Substitutions in a nanobody against an HTH gntR-type domain-containing protein

The target is an HTH gntR-type domain-containing protein from Alphaproteobacteria.

Target sequence: MMDANFQNLSAGIVDNLTTVLERAIVTLELAPAMRLTEEEIALRYGVSRSPVRDALRALERDGLVMRQARKGIWVSRMSLRDFDEVYRCRAALEALASEAAARSPLNDRKKQLKEVFDGMRTAHEARDADAFFAMDVRGSELIYKLADDTTLRRLISGLEKQALRYRLYLYKNASDLVRLSLDDTGAIFAAIEDGRAEDAKTLSENLITTIWQSSRATIEQHFGKG

Starting nanobody, numbered sequentially along the chain: QLQLVESGGGLVQPGGSLRLSCAASGFIFDWYFMAWVRQPHGKGLEYIATISPEGNMIWYSDSVKGRFTISRDNAKNTLYLQMNSLKPEDTAMYYCARLPALPPPGDDKYKGQGTQVTVSS

The predicted pose of the binder on its target:
Amino acid sequence: MMDANFQNLSAGIVDNLTTVLERAIVTLELAPAMRLTEEEIALRYGVSRSPVRDALRALERDGLVMRQARKGIWVSRMSLRDFDEVYRCRAALEALASEAAARSPLNDRKKQLKEVFDGMRTAHEARDADAFFAMDVRGSELIYKLADDTTLRRLISGLEKQALRYRLYLYKNASDLVRLSLDDTGAIFAAIEDGRAEDAKTLSENLITTIWQSSRATIEQHFGKG
Amino acid sequence: QLQLVESGGGLVQPGGSLRLSCAASGFIFDWYFMAWVRQPHGKGLEYIATISPEGNMIWYSDSVKGRFTISRDNAKNTLYLQMNSLKPEDTAMYYCARLPALPPPGDDKYKGQGTQVTVSS
Repeated sequence: MMDANFQNLSAGIVDNLTTVLERAIVTLELAPAMRLTEEEIALRYGVSRSPVRDALRALERDGLVMRQARKGIWVSRMSLRDFDEVYRCRAALEALASEAAARSPLNDRKKQLKEVFDGMRTAHEARDADAFFAMDVRGSELIYKLADDTTLRRLISGLEKQALRYRLYLYKNASDLVRLSLDDTGAIFAAIEDGRAEDAKTLSENLITTIWQSSRATIEQHFGKG
Repeated sequence: QLQLVESGGGLVQPGGSLRLSCAASGFIFDWYFMAWVRQPHGKGLEYIATISPEGNMIWYSDSVKGRFTISRDNAKNTLYLQMNSLKPEDTAMYYCARLPALPPPGDDKYKGQGTQVTVSS
């Protein structure tokens, strides 16, 4: 169907495969606990098994897939236990990122947060959870760039990706969380733009903790205790 | 909530051109491979063109290669098909489709309602 023609784009193919599979996991197209094989993926995209193996290793490093010896590779489970672990760590690390971003001297780049916030508000008014999610992710990426901390970026990367499945699910299924996220994100962005590092840290930690605690019942009901 | 709305079909003479559009909503458009699929009356579905999320990986079936061009505008959440040098055998209902990351058994809910293209002398 699509298999023969992807070979001509082999440069960057590992990154392309990783992104496509990550997005399919984040959107639940590839369900939690679903089995993945190198052969099926290689056939689908018309590539050898080597770049597929490398993409799956990248997903494994980010916690999106799990390798089980003798059994293969599986999409990581979702559960209340996983949610609690991811969000507890996330609250601390995102707070550090917002604090560092507020200290950034790159005031022109900080102004881009206003554009992101305006996009989030527009998506909320349109009741477009996917657009809201996309702008929220863009906001996070801008914060990490402003924070300019290679160690923090490395620590946050896997947690962020693991959280994306929960974030998208919650925006689509708990509409009151979209409004809460919008209001508090506005306050965080303002603190970053004003250089108020301690406020940015506290507001970011509080937002993530509030979403975490208020969402636990919903996550348990849909994905189990774990 | 996922919607794919095709437009731009119509009646055209052999050798003519048409440009199909597909408006997408209810999903993150620039995250998915997209396709044009056609169904001649009384026949099965034929995948004729696919395009990657970034637009950098494109495939065409042999039946349309060199005549049709798939493209996308991710800012407008819109998929396009430029059809040139149309032939009577291109007569079909044309559908916009969102492609799954892995090829599970087909699920028609990822396909729009279609737009009719009729090529007749």

All structures and binding outcomes here are computed predictions, not measurements.

What does p.Pro103Gly do in the binder's CDR3 loop, where the proline rests against target Arg44?

Result: Computed binding goes up, and this candidate becomes the working design. Gly103 only grazes target Glu40, and binder Leu99 leaves target Met2. These contacts do not explain the gain; glycine may let the loop settle more comfortably.

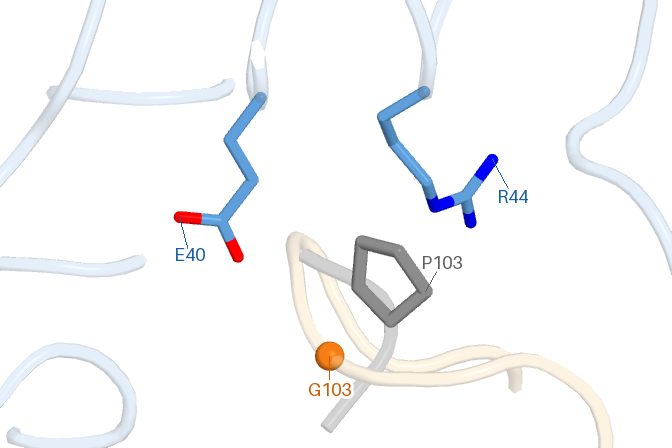
The p.Pro103Gly site, with the old side chain gray, the new one orange, and target Glu40 and Arg44 blue. Only one of the repeated predictions is pictured each time, with dashes for its possible hydrogen bonds; the text goes by what most predictions agree on, which may be fewer bonds.

How does a candidate fare with p.Asp30Glu in CDR1 and p.Asn56Gly in CDR2? Asp30 makes a backbone hydrogen bond to target Arg23, and Asn56 hydrogen-bonds to target Asn16.

Result: Predicted binding is about the same, so neither is kept. Glu30 merely brushes target Arg23 and Ala134, and Gly56 has no lasting contact. The two bonds appear dispensable in this combination.

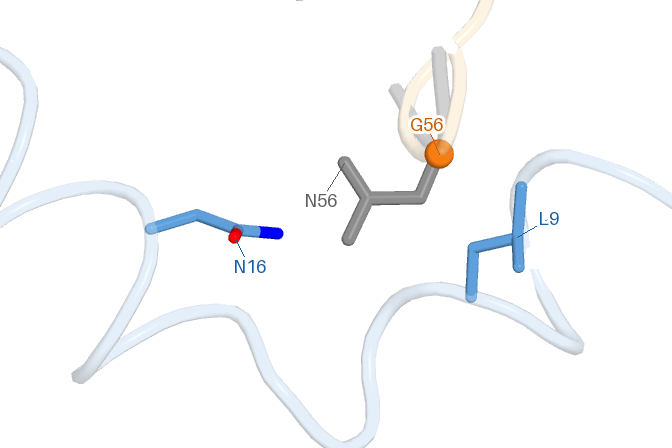
The p.Asn56Gly site with target Leu9 and Asn16.

Binder Pro105, in CDR3, has no consistent target contact. What follows from p.Pro105Glu?

Result: The calculation strongly disfavors it and finds no reliable binding pose, so proline stays. Lost contacts cannot explain this; a negative charge near target Asp3 may be unwelcome.

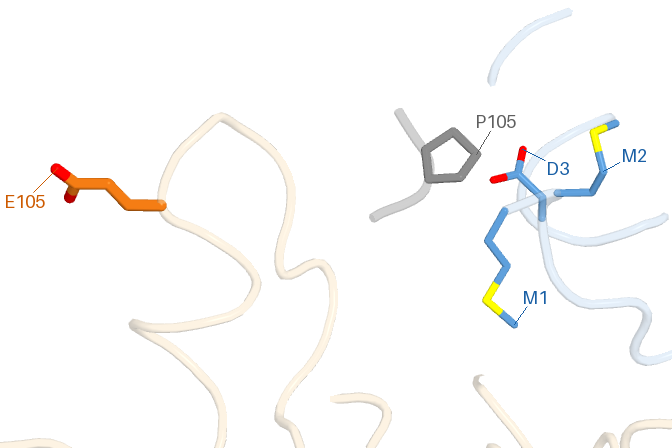
The p.Pro105Glu variant laid onto the earlier pose, with target Met1, Met2 and Asp3.

What happens when CDR3 takes p.Pro100Ser and p.Leu102Phe together? Pro100 has a backbone hydrogen bond to target Arg44, while Leu102 nestles among target Leu30, Glu40, Ile41 and Arg44.

Result: The candidate is predicted to bind far worse and is dropped. It cannot be placed with confidence. Phenylalanine may be too bulky for the leucine's niche, though serine could also contribute.

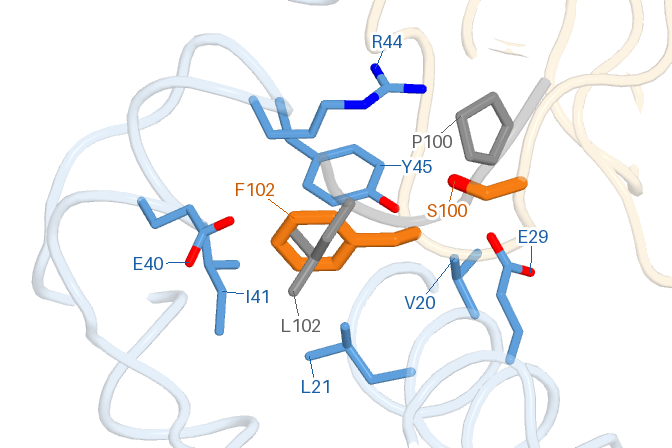
The p.Leu102Phe and p.Pro100Ser variant laid onto the earlier pose, with target residues including Glu40, Ile41 and Arg44.

In CDR2, Pro53 touches target Val20 and Ile58 touches target Leu9. How do p.Pro53Leu and p.Ile58Thr fare together?

Result: The modelled interface deteriorates, and neither is retained. Leu53 meets target Asn16 and Thr19, with a backbone hydrogen bond to Asn16, while Thr58 has no steady partner. Binder Phe33 gains target Asn16 and binder Leu99 gains target Arg44. However, binder Trp31 loses target Val26 and Thr27, and binder Asn56 loses its hydrogen bond; these losses may outweigh the gains.

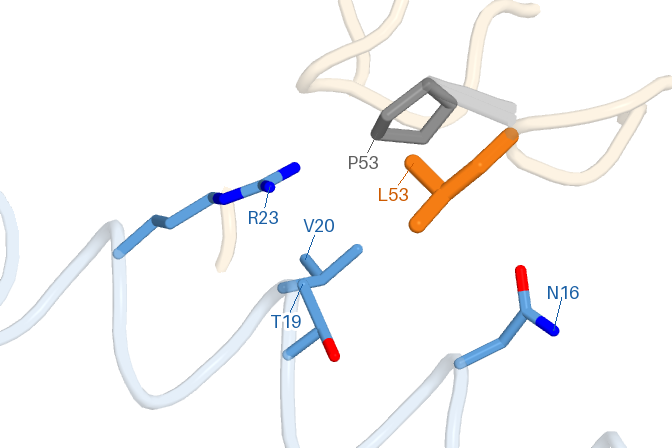
The p.Pro53Leu site with target Asn16, Thr19, Val20 and Arg23.

Trp31 in CDR1 lies against target Arg23, Val26, Thr27 and Phe133. What does p.Trp31Leu do?

Result: Computed binding falls sharply, so tryptophan stays. No dependable pose emerges. Leucine is also hydrophobic, but probably too small to span the surface that the broad indole ring covers.

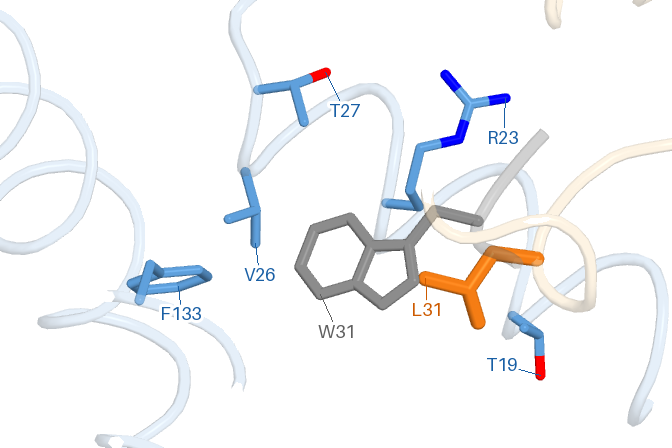
The p.Trp31Leu site with target Thr19, Arg23, Val26, Thr27 and Phe133.

What about p.Pro100Asn alone, at the CDR3 position with a backbone hydrogen bond to target Arg44?

Result: Predicted binding is essentially unchanged, and the working design stands. Asn100 keeps the bond, suggesting that it does not require proline. Binder Asp108 gains a salt bridge to target Arg44 without evident net benefit.

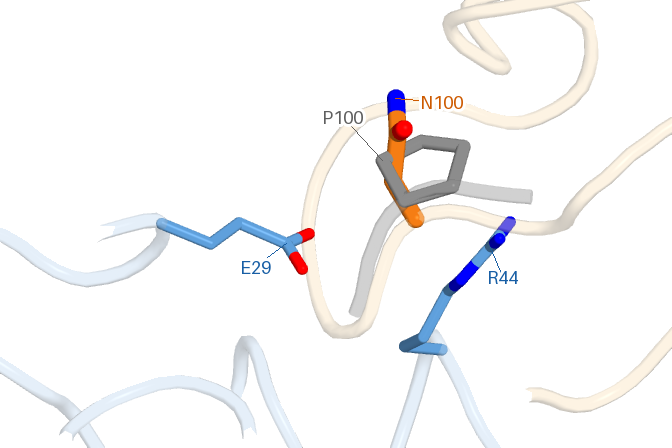
The p.Pro100Asn site with target Glu29 and Arg44.

How does the design respond to p.Tyr32Lys with p.Phe33Met in CDR1? Tyr32 skims target Thr27 and Glu29, and Phe33 sits against target Phe6, Val20 and Tyr45.

Result: The modelled interface improves, and both join the working design. Lys32 lies against target Thr27, hydrogen-bonds to it and forms a salt bridge with target Glu29. Met33 keeps the hydrophobic contacts with target Val20 and Tyr45. The new charge pair is a plausible cause, although neither substitution is tested alone.

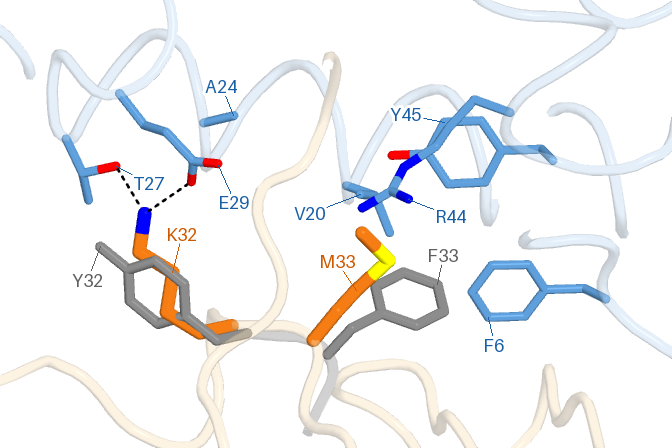
The p.Phe33Met and p.Tyr32Lys sites with target residues including Val20, Thr27, Glu29 and Tyr45.

Lys109, late in CDR3, has no persistent target contact. What is the effect of p.Lys109Val?

Result: It is expected to hurt binding and is set aside. Val109 has no persistent contact either, so the interface offers no explanation. Loop shape or overall charge may matter.

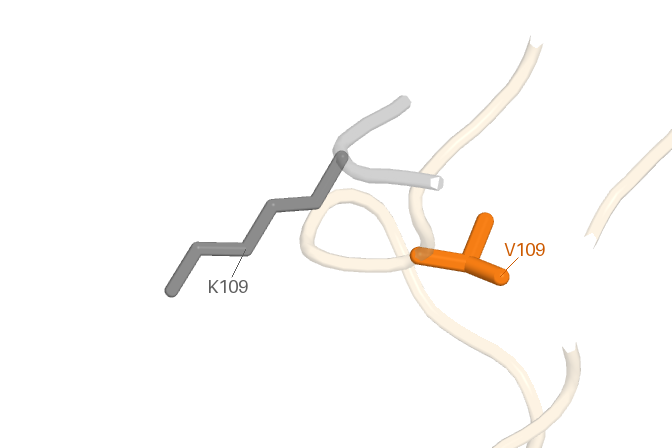
The p.Lys109Val site, with no target residue close enough to draw.

What comes of pairing p.Ile28Lys in CDR1 with p.Ala101Ile in CDR3? Ile28 leans on target Asp130 and Phe133, and Ala101 makes backbone hydrogen bonds to target Glu29, Arg44 and Tyr45.

Result: The pair is heavily disfavored by the calculation and is discarded. Its pose is uncertain. Branched isoleucine may crowd the close backbone approach at 101, or lysine may suit the aromatic contact at 28 poorly.

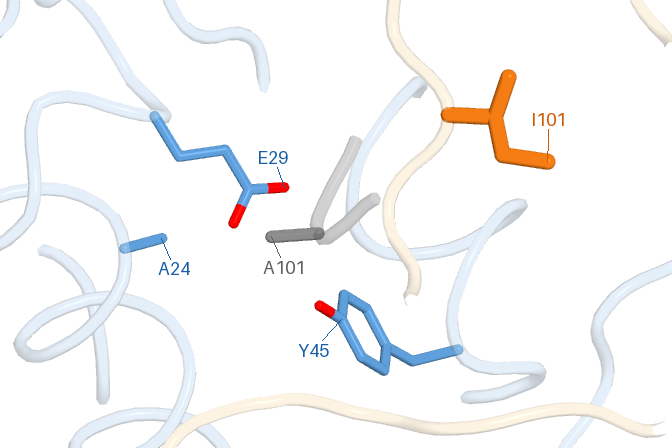
The p.Ala101Ile site laid onto the earlier pose, with target Ala24, Glu29 and Tyr45.

What if p.Pro53Leu comes with p.Pro104Arg in CDR3? Binder Pro53 touches target Val20, while Pro104 has no regular partner.

Result: This candidate is predicted to bind better and becomes the working design. Leu53 covers target Thr19 and Val20, and Arg104 reaches target Met1, although binder Glu54 loses a salt bridge to target Arg23. Added packing may explain the gain, but Leu53 also appears in a disfavored pair and cannot be credited alone.

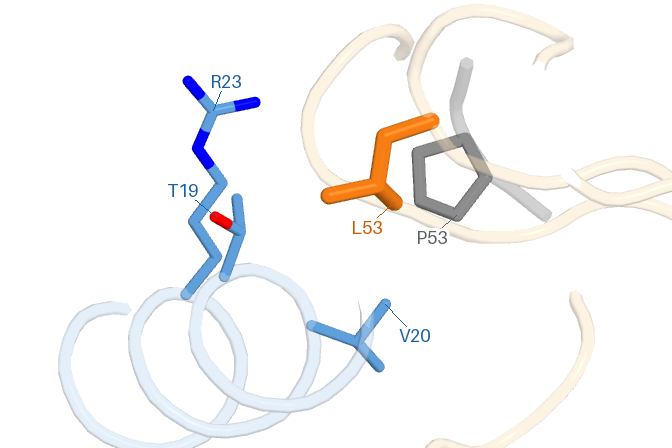
The p.Pro53Leu site with target Thr19, Val20 and Arg23.

Met57 in CDR2 contacts target Leu9 and Asn16, while binder Lys109 has no steady contact. How does p.Met57Gly fare with p.Lys109Val?

Result: Computed binding drops steeply, and neither is kept. Neither new residue holds a target contact, and the pose shifts. Binder Leu102 gains target Glu40, but binder Asn56 and Pro105 lose target Asn16 and Met2, respectively. Removing methionine's packing probably adds to the cost of Val109.

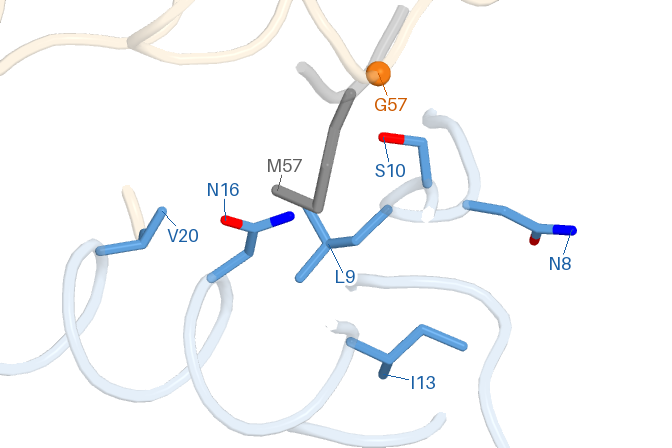
The p.Met57Gly site with target residues including Leu9, Ile13 and Asn16.

Binder Asn56 hydrogen-bonds to target Asn16. What happens when p.Asn56Asp accompanies p.Lys109Val, away from the interface?

Result: Binding is predicted to be far worse, so the working design stands. Asp56 keeps the hydrogen bond and Val109 remains unengaged, leaving the loss unexplained by contacts. Both substitutions make the binder more negative, which may be unfavorable.

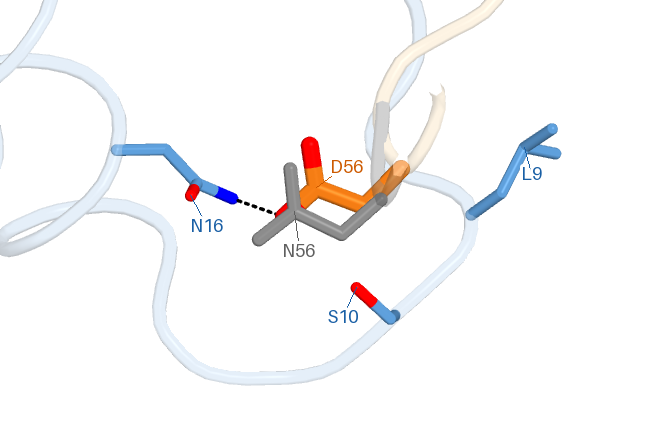
The p.Asn56Asp site with target Leu9, Ser10 and Asn16.

What do p.Gly26Tyr in CDR1 and p.Pro105Gln in CDR3 do? Gly26 grazes target Asp130, and Pro105 now rests on target Met2.

Result: Computed binding holds roughly level, and neither is adopted. Tyr26 only brushes target Asp130, and Gln105 lightly touches target Arg44. Tolerance of neutral glutamine hints that glutamate's problem at 105 is charge, though the surrounding sequence differs.

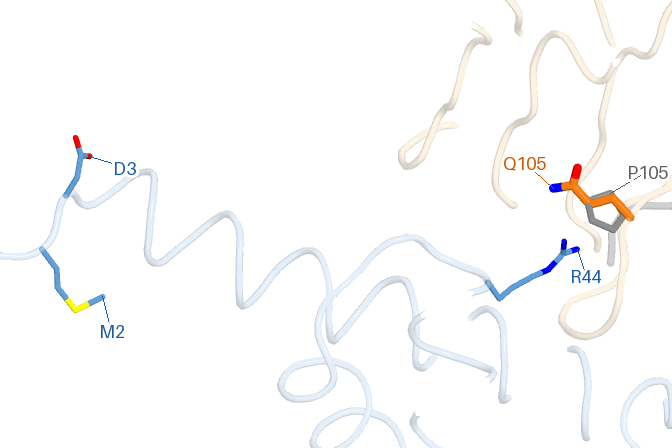
The p.Pro105Gln site with target Met2, Asp3 and Arg44.

The best design overall carries p.Tyr32Lys, p.Phe33Met, p.Pro53Leu, p.Pro103Gly and p.Pro104Arg. It is predicted to bind far better than the start, with moderate confidence in the modelled interface.

Final sequence: QLQLVESGGGLVQPGGSLRLSCAASGFIFDWKMMAWVRQPHGKGLEYIATISLEGNMIWYSDSVKGRFTISRDNAKNTLYLQMNSLKPEDTAMYYCARLPALGRPGDDKYKGQGTQVTVSS

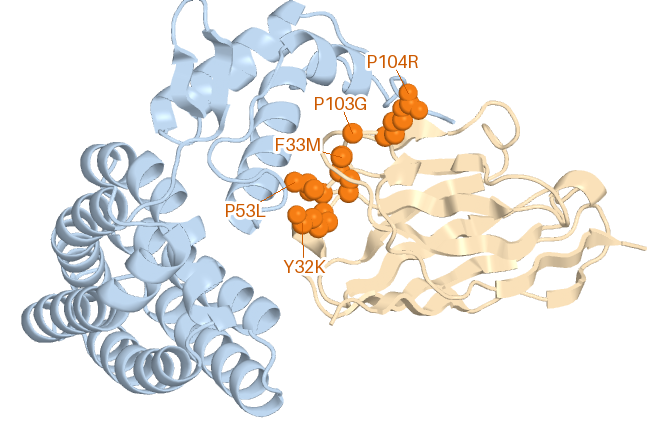
The final complex, with the target pale blue, the binder pale orange and side chains that differ from the start as orange spheres.

Against this target, the predictions favor a broad aromatic ring at binder position 31, covering target Arg23, Val26, Thr27 and Phe133. The favored design surrounds it with hydrophobic Ile28 against target Phe133, positive Lys32 beside target Thr27 and Glu29, and flexible, nonpolar Met33 against target Phe6, Val20 and Tyr45. In CDR2, hydrophobic side chains at 53 and 57 cover target Thr19, Val20 and Leu9. CDR3 supplies backbone hydrogen bonds through position 100 and small Ala101, with Leu102 against target Leu30 and Ile41, glycine at 103, and Arg104 reaching target Met1.

The predictions disfavor shrinking binder Trp31 to leucine, placing glutamate at 105 and replacing Lys109 with valine. On evidence from paired substitutions only, they also caution against extra bulk at binder positions 101 and 102, lysine at 28, aspartate at 56, glycine at 57 and threonine at 58.